The target is an HTH arsR-type domain-containing protein from the Terrabacteria group.

Target sequence: MYDNDDLTRILAATSDPVRLEIIFLLDHGDKMNVGQISSHFRLSRPAISHHLKVLKDAGVVRSEKSGQEIFYWLNFERVVLALRALADKIERNYLPYKTRE

Starting minibinder sequence: MSEEEFFKEQFEVLEKLLEKAKELEEMPFEEAKKLRAKFFRIVLKFLAIEANNEEGLKEIKKDVEDLKKEIEEVKKKNQ

Predicted structure:
């Protein structure tokens, strides 16, 4: 089974400017909790938590509970899988000469 | 550029990204983690490119080249 559904979920989750800025904040590889993330925005913590839930449900970020806090970071493995699924789709559907020669 | 030429260039970028993903997976995590995050951002930008967006694809090509240089620098510094 290919990851076409994963690509659609990732694209939908990343189509929002706030969610893209959250991704850019997590770009440094450090885990961040909601408080750390929300300090970069003029949005409430519940609003930021909602965006993080959308990203997590799409597999764009992962989370871990540490003490009473939940920390988030980018899901590298999911992105690689989505990229491989796209490559398989392009090769199969748009580059027939590679498979026909 | 034609639609076919755009897809060919798009596929070339995709192959380069997969090559860098493999290199990043082979590096120890602590050495690679910031580069993995940067790779993630580049992939998301790439996946969001609209059809025939030549300027967007050029920006991604530059980002991939910059990432390649950074990977080489980290490998060189830690060897």
């Amino acid at each position: 089974m290919y990851d076409n559904d994963d690509l659609t979920r990732i694209l939908a989750a990343t189509s929002d400017p706030v969610r893209l800025e959250i991704i850019f904040l997590l770009d440094h590889g450090d885990k961040m909790n909601v408080g750390q993330i929300s300090s970069h925005f003029r949005l409430s913590r519940p609003a930021i938590s909602h965006h993080l839930k959308v990203l997590k449900d799409a597999g764009v970020v992962r989370s871990e509970k540490s003490g009473q806090e939940i920390f988030y970071w980018l899901n590298f493995e999911r992105v690689v899988l989505a990229l491989r699924a796209l490559a398989d789709k392009i090769e199969r559907n748009y580059l027939p000469y590679k498979t026909r020669e | 550029m034609s639609e076919e030429e755009f897809f060919k260039e798009q596929f070339e970028v995709l192959e380069k990204l997969l090559e860098k993903a493999k290199e990043l997976e082979e590096m120890p995590f602590e050495e690679a983690k910031k580069l993995r995050a940067k790779f993630f951002r580049i992939v998301l930008k790439f996946l969001a490119i609209e059809a025939n967006n030549e300027e967007g694809l050029k920006e991604i090509k530059k980002d991939v080249e910059d990432l390649k240089k950074e990977i080489e620098e980290v490998k060189k510094k830690n060897q």

All structures and binding outcomes described here are computational predictions, and none has been measured.

The first step makes the binder mutations R36I+K38N in helix 2, where R36 rests against target F76 and K38 grazes target D27. The variant is far inferior to the starting design by the score and is discarded. No reliable complex is predicted. Branched isoleucine may cover F76 less well than the long arm of arginine, although either mutation could be responsible.

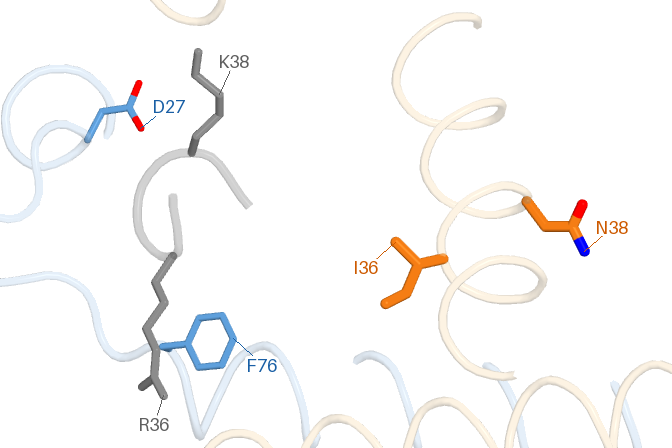
R36I+K38N overlaid on the parent's pose near target D27 and F76, with old side chains gray, new ones orange and target residues blue. Each close-up shows one of several predicted models, with close polar atoms joined by dashes; the text follows the consensus of the predictions, so the two can differ.

Step 2, L18F+F46L, exchanges two hydrophobic side chains. L18 in helix 1 touches target L83 and R84, and F46 in helix 2 touches target L83 and L86. The score is essentially unchanged, so the starting design remains the parent sequence. F18 additionally reaches target A87, L46 only brushes its partners, and binder F11 and L47 gain contacts. The gains and losses may simply cancel.

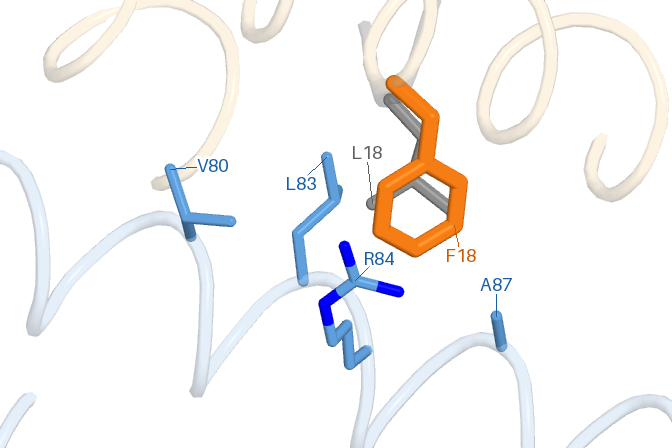
L18F beside target V80, L83, R84 and A87.

In step 3, L14Y+F46K replaces a helix 1 leucine lying on target L83, L86 and A87, and the phenylalanine that shares L83 and L86. This variant is about level with the parent sequence and is not kept. Y14 extends to target I90, K46 makes no lasting contact, and binder F39 and L47 pick up target L83 and L86, respectively. Neighbors appear to compensate for the missing ring.

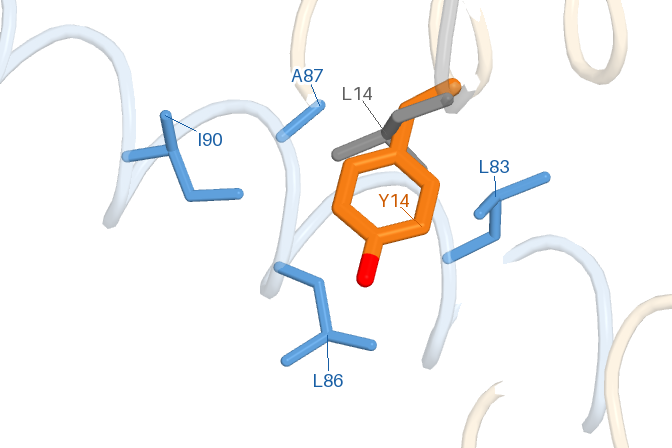
L14Y with target L83, L86, A87 and I90.

Step 4 alters helix 2 with K33A+A37Y+F40Q. K33 skims target G29 and D30, A37 sits against target D27, and F40 contacts target V60, L74, N75 and V79. By the score, the result is far inferior, and the binder cannot be placed with confidence. Tyrosine may crowd the D27 loop, or glutamine may suit the largely nonpolar patch poorly.

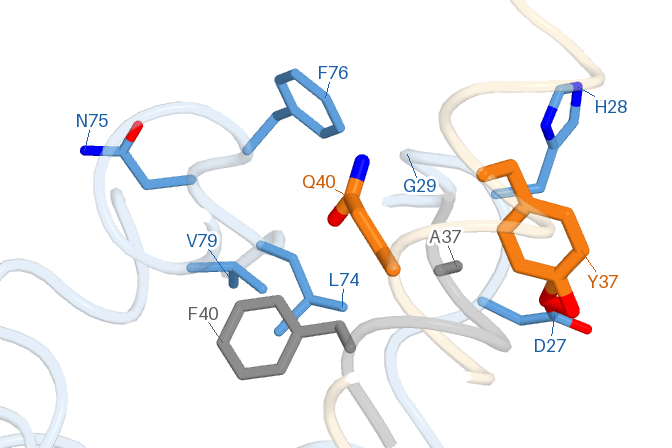
A37Y+F40Q near target D27, H28, G29, L74 and V79.

Step 5 makes the single mutation L14K at the leucine touching target L83, L86 and A87. It is superior by the score and becomes the parent sequence. K14 lies along target A87 and I90 and forms a salt bridge with target E91, while binder E3 and F7 gain contacts around target Y97. Lysine probably fits because its hydrocarbon stem can cover nonpolar surface while its charged tip reaches the acid.

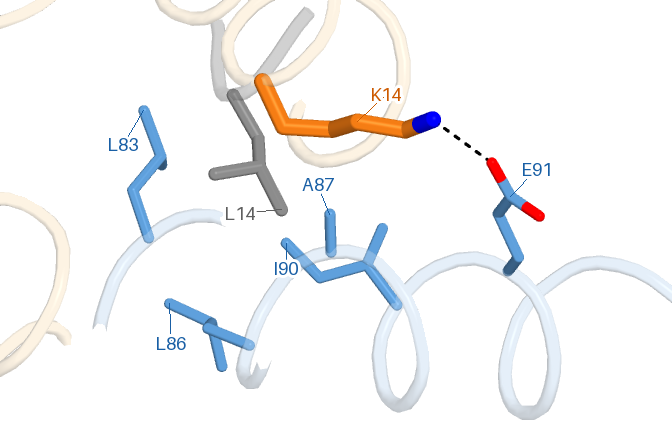
L14K among target L83, L86, A87, I90 and E91.

R36L+L44R, in step 6, changes the arginine on target F76 and a helix 2 leucine that meets target T14 and I23. The pair proves far inferior by the score and yields no dependable binding geometry. Forcing a large, charged arginine into the leucine's site is a plausible cause, though the loss of R36 may contribute.

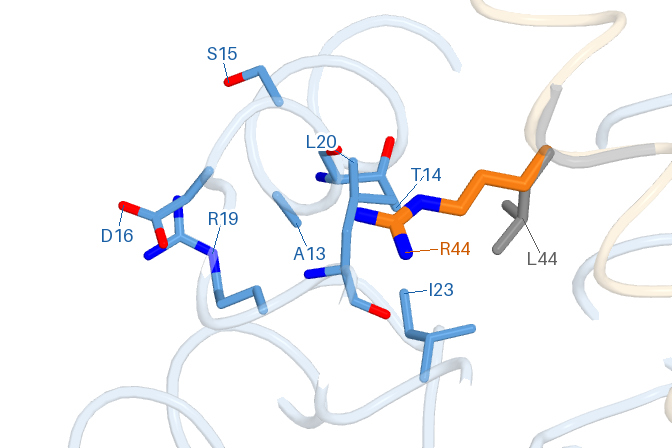
L44R superimposed on the parent's pose near target T14, R19, L20 and I23.

Step 7 combines E4D+K8Q+L47K. In helix 1, E4 touches target Y97 and K8 touches target Y94; in helix 2, L47 nestles against target L7, A82 and L86. The variant is far inferior by the score, with no trustworthy model of the complex. Burying lysine among nonpolar residues costs it its hydration, so L47K is a likely contributor, but it is not tested alone.

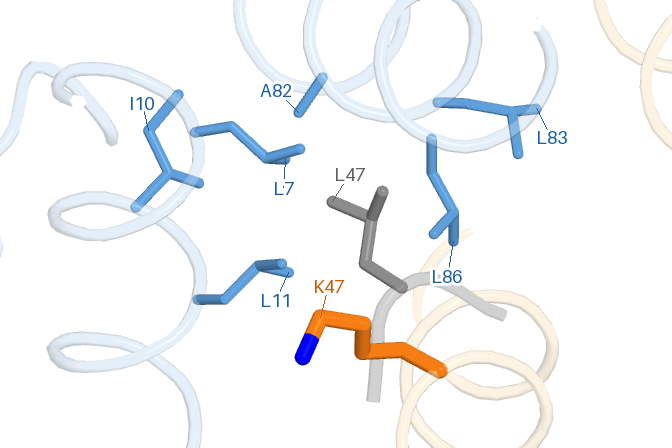
L47K with target L7, I10, L11, A82, L83 and L86.

Step 8 introduces F39P within helix 2, where the phenylalanine leans on target F76. The score places it far below the parent sequence, and no confident complex emerges. Proline lacks the amide hydrogen needed for helical hydrogen bonding, so it probably distorts the helix as well as removing an aromatic contact.

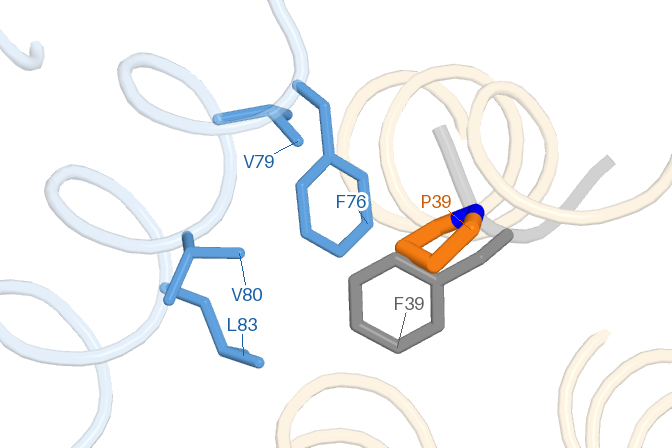
F39P laid onto the parent's pose beside target F76, V79, V80 and L83.

In step 9, R41Y replaces a helix 2 arginine that lies against target F24 and forms a salt bridge with target D27. This mutation is far inferior by the score and leaves the binder's placement uncertain. Tyrosine could in principle pack against F24, but it has no positive charge to offer D27, which suggests that arginine's combination of charge and shape matters.

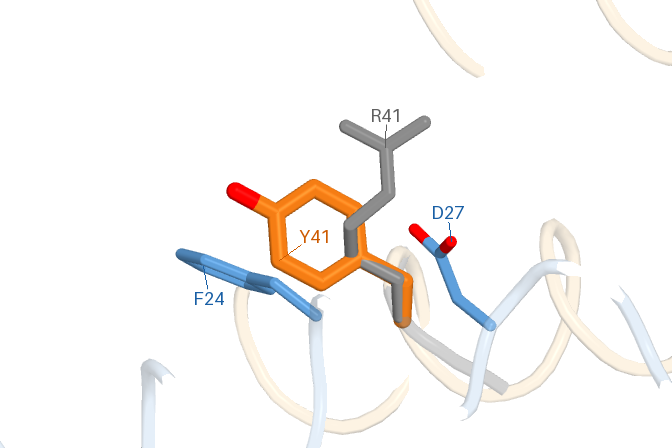
R41Y overlaid on the parent's pose at target F24 and D27.

Step 10 tests K8M at the helix 1 lysine touching target Y94. By the score, methionine is far inferior. It makes no persistent target contact, and three other interactions disappear: binder E3 with target Y97, binder F11 with target Y94, and binder K14 with target I90. The mutation seems to loosen this whole end of the interface.

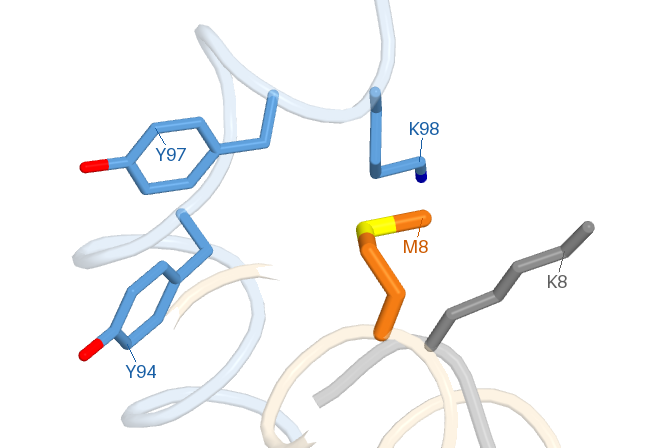
K8M near target Y94, Y97 and K98.

One helical turn along, step 11 applies F11K to a ring that covers target I90, E91 and Y94. The variant is far inferior by the score and has no reliable bound structure. This parent sequence may depend on the ring's packing, or the new lysine may sit unfavorably close to the like charge of binder K14.

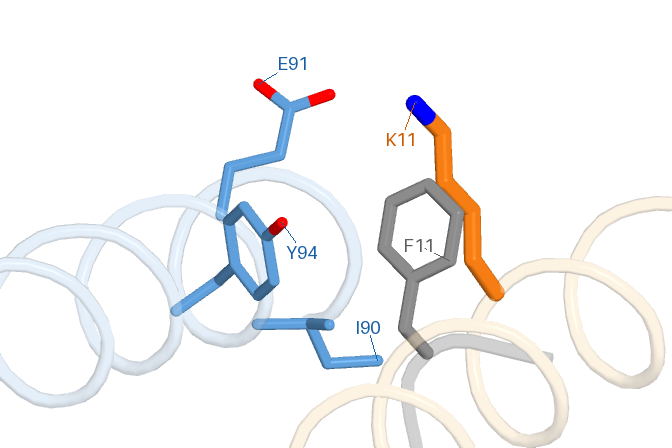
F11K beside target I90, E91 and Y94.

Step 12 makes K14L+K22E+F40S. K14 holds the salt bridge to target E91, K22 in helix 1 has no stable partner, and F40 spans target I23, V60, L74, N75, F76 and V79. The combination is superior by the score and becomes the parent sequence.

The restored L14 contacts target L83 and A87, E22 lightly touches target R84, and S40 retains only target L74 and V79. Contacts with target N93 and Y97 are lost, but binder K38 gains a backbone-to-backbone hydrogen bond with target D27, and binder R41 and L44 reach target I23 and V60, respectively. The small serine may let helix 2 settle closer, although no single mutation can be credited.

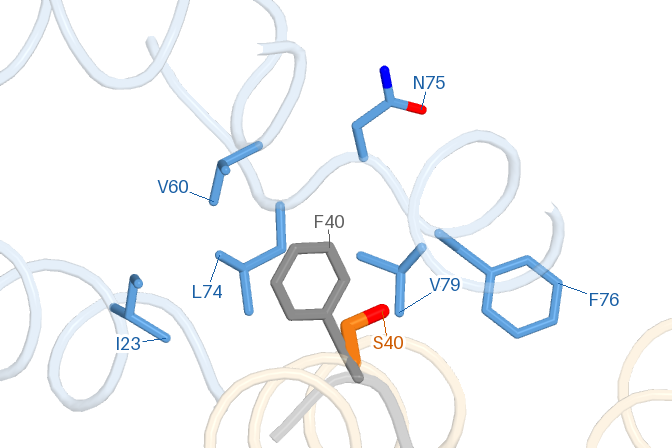
F40S with target I23, V60, L74, N75, F76 and V79.

Step 13 tries E25W+F39W+R41K. Binder E25, in helix 1, and F39 both touch target F76, and E25 also pairs with target R84. Binder R41 contacts target I23 and F24 and pairs with D27. The result is far inferior by the score, and no convincing complex is predicted. Two tryptophans may overcrowd F76, the acid facing R84 is gone, and lysine may not reproduce arginine's reach; these effects cannot be separated.

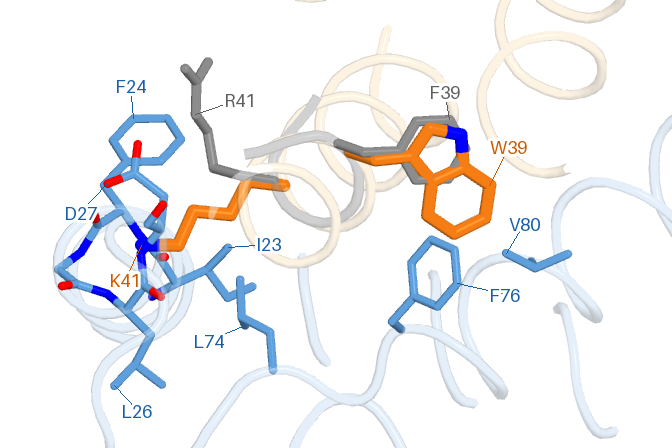
F39W+R41K placed on the parent's pose near target I23, F24, D27 and F76.

In step 14, S40Q+L44I changes the serine on target L74 and V79 and the leucine on target T14, I23, V60 and V79. The score rates the pair far inferior. Q40 adds a hydrogen bond to the backbone of target V60, but I44 loses V60 and V79. Binder K38 also loses its bond to target D27, and R41 its contact with target I23. One new hydrogen bond apparently cannot make up for a poorer fit along the helix.

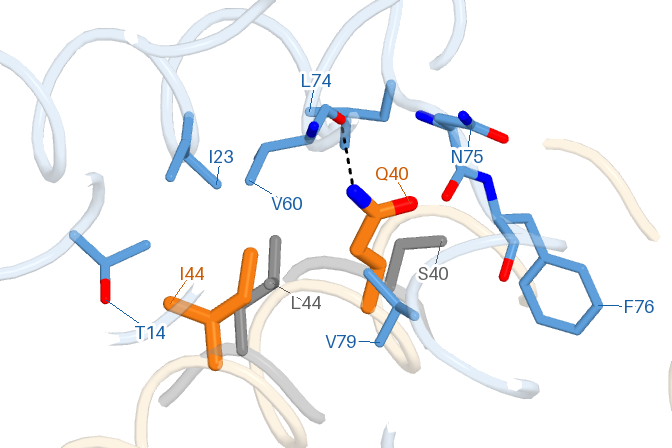
S40Q+L44I among target T14, I23, V60, L74 and V79.

Step 15 makes E23V at a helix 1 position with no consistent target contact. It is far inferior by the score. Valine makes no steady contact either, so the interface does not explain the result. Its low helix propensity, or the lost charge, might affect the binder itself.

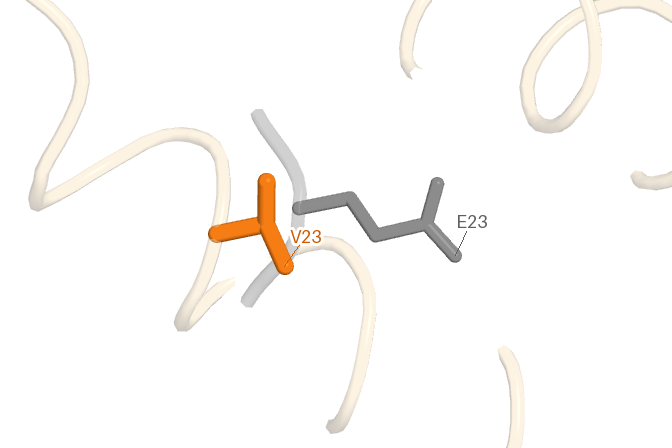
E23V, with no target residue near enough to be drawn.

Step 16 pairs F11K+F46Y. In the current parent sequence, F11 touches only target I90, and F46 only target L83. Superior by the score, the variant is carried forward. K11 keeps the I90 contact, and Y46 covers both target L83 and L86. The contrast with step 11 suggests that context matters: the ring at position 11 now has less packing to lose, and position 14 is no longer lysine. Alternatively, the tyrosine may outweigh a continuing cost of F11K.

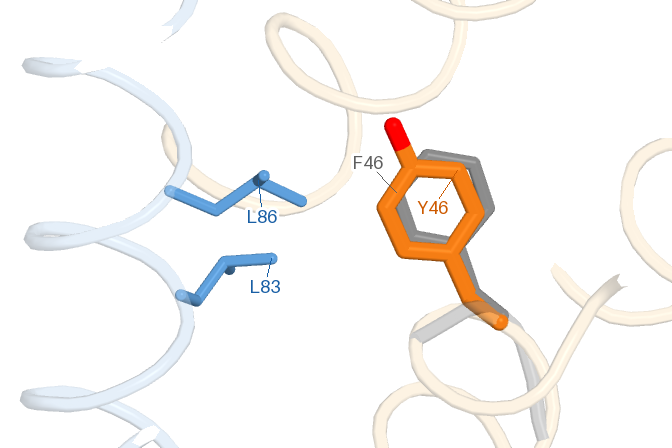
F46Y beside target L83 and L86.

Step 17 makes three conservative mutations, L17M+L44I+I49L. L17 in helix 1 meets target L83, L44 meets target T14, I23, V60 and V79, and I49, in a loop, has no regular partner. The variant is inferior by the score. M17 preserves its contact and L49 gains none, while I44 again loses V60. This repetition points to isoleucine's shape as a poor match, although L44I is never isolated.

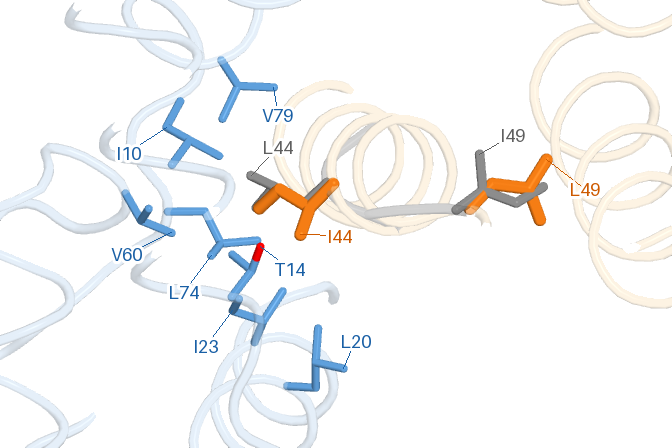
L44I+I49L shown with target T14, I23, V60 and V79.

In step 18, R36Q replaces the arginine resting on target F76. By the score, glutamine is inferior, and the parent sequence stands. Q36 still touches F76, and binder K34 gains a salt bridge with target D30, so the contacts do not account for the decline. Arginine's greater length or its charge may be what is missed.

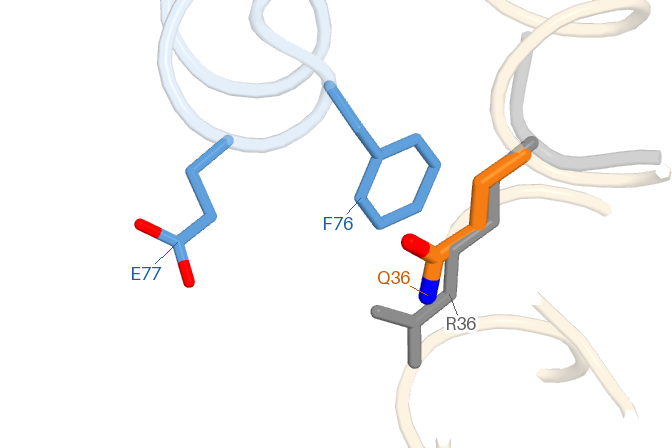
R36Q next to target F76 and E77.

The best design is the one from step 16. It carries F11K+K22E+F40S+F46Y, with position 14 back at leucine. It is far superior to the starting design by the score, and its interface is predicted with confidence.

Final sequence: MSEEEFFKEQKEVLEKLLEKAEELEEMPFEEAKKLRAKFSRIVLKYLAIEANNEEGLKEIKKDVEDLKKEIEEVKKKNQ

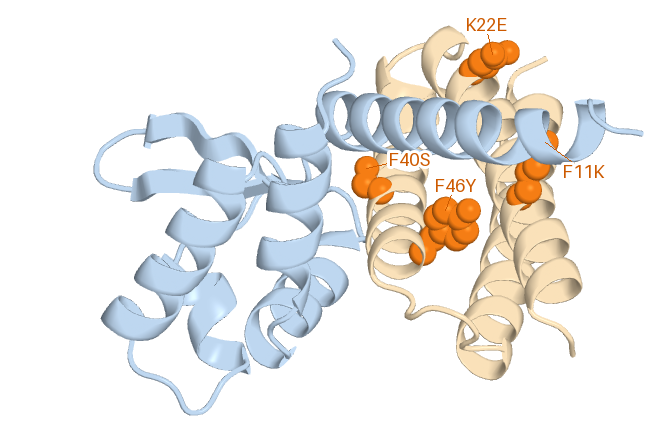
The final complex, with the target pale blue, the binder pale orange and side chains that differ from the start as orange spheres.

Against this target, the predictions favor two helices that present a hydrophobic face bordered by charged residues. Binder L14, L17, L18, V43 and Y46 surround target L83, while binder L24, E25, R36 and F39 enclose target F76. Leucine is favored at binder position 44, against target T14, I23, V60 and V79, and is retained at 47, against target L7 and L86. At the borders, binder R41 pairs with target D27 and binder E25 with target R84, and arginine is preferred at position 36. A small serine at 40 accompanies the backbone hydrogen bond from binder K38 to target D27.

Binder positions 14, 18 and 46 accept more variety, and lysine at 11 is favored only in some sequence contexts. The predictions argue against proline at 39, tyrosine at 41, methionine at 8 and valine at 23, even though the last lies outside the interface. With less certainty, because the evidence comes from combined mutations, they also disfavor positive charges at 44 and 47, isoleucine at 44, glutamine at 40, and bulkier aromatic side chains facing target D27 or F76.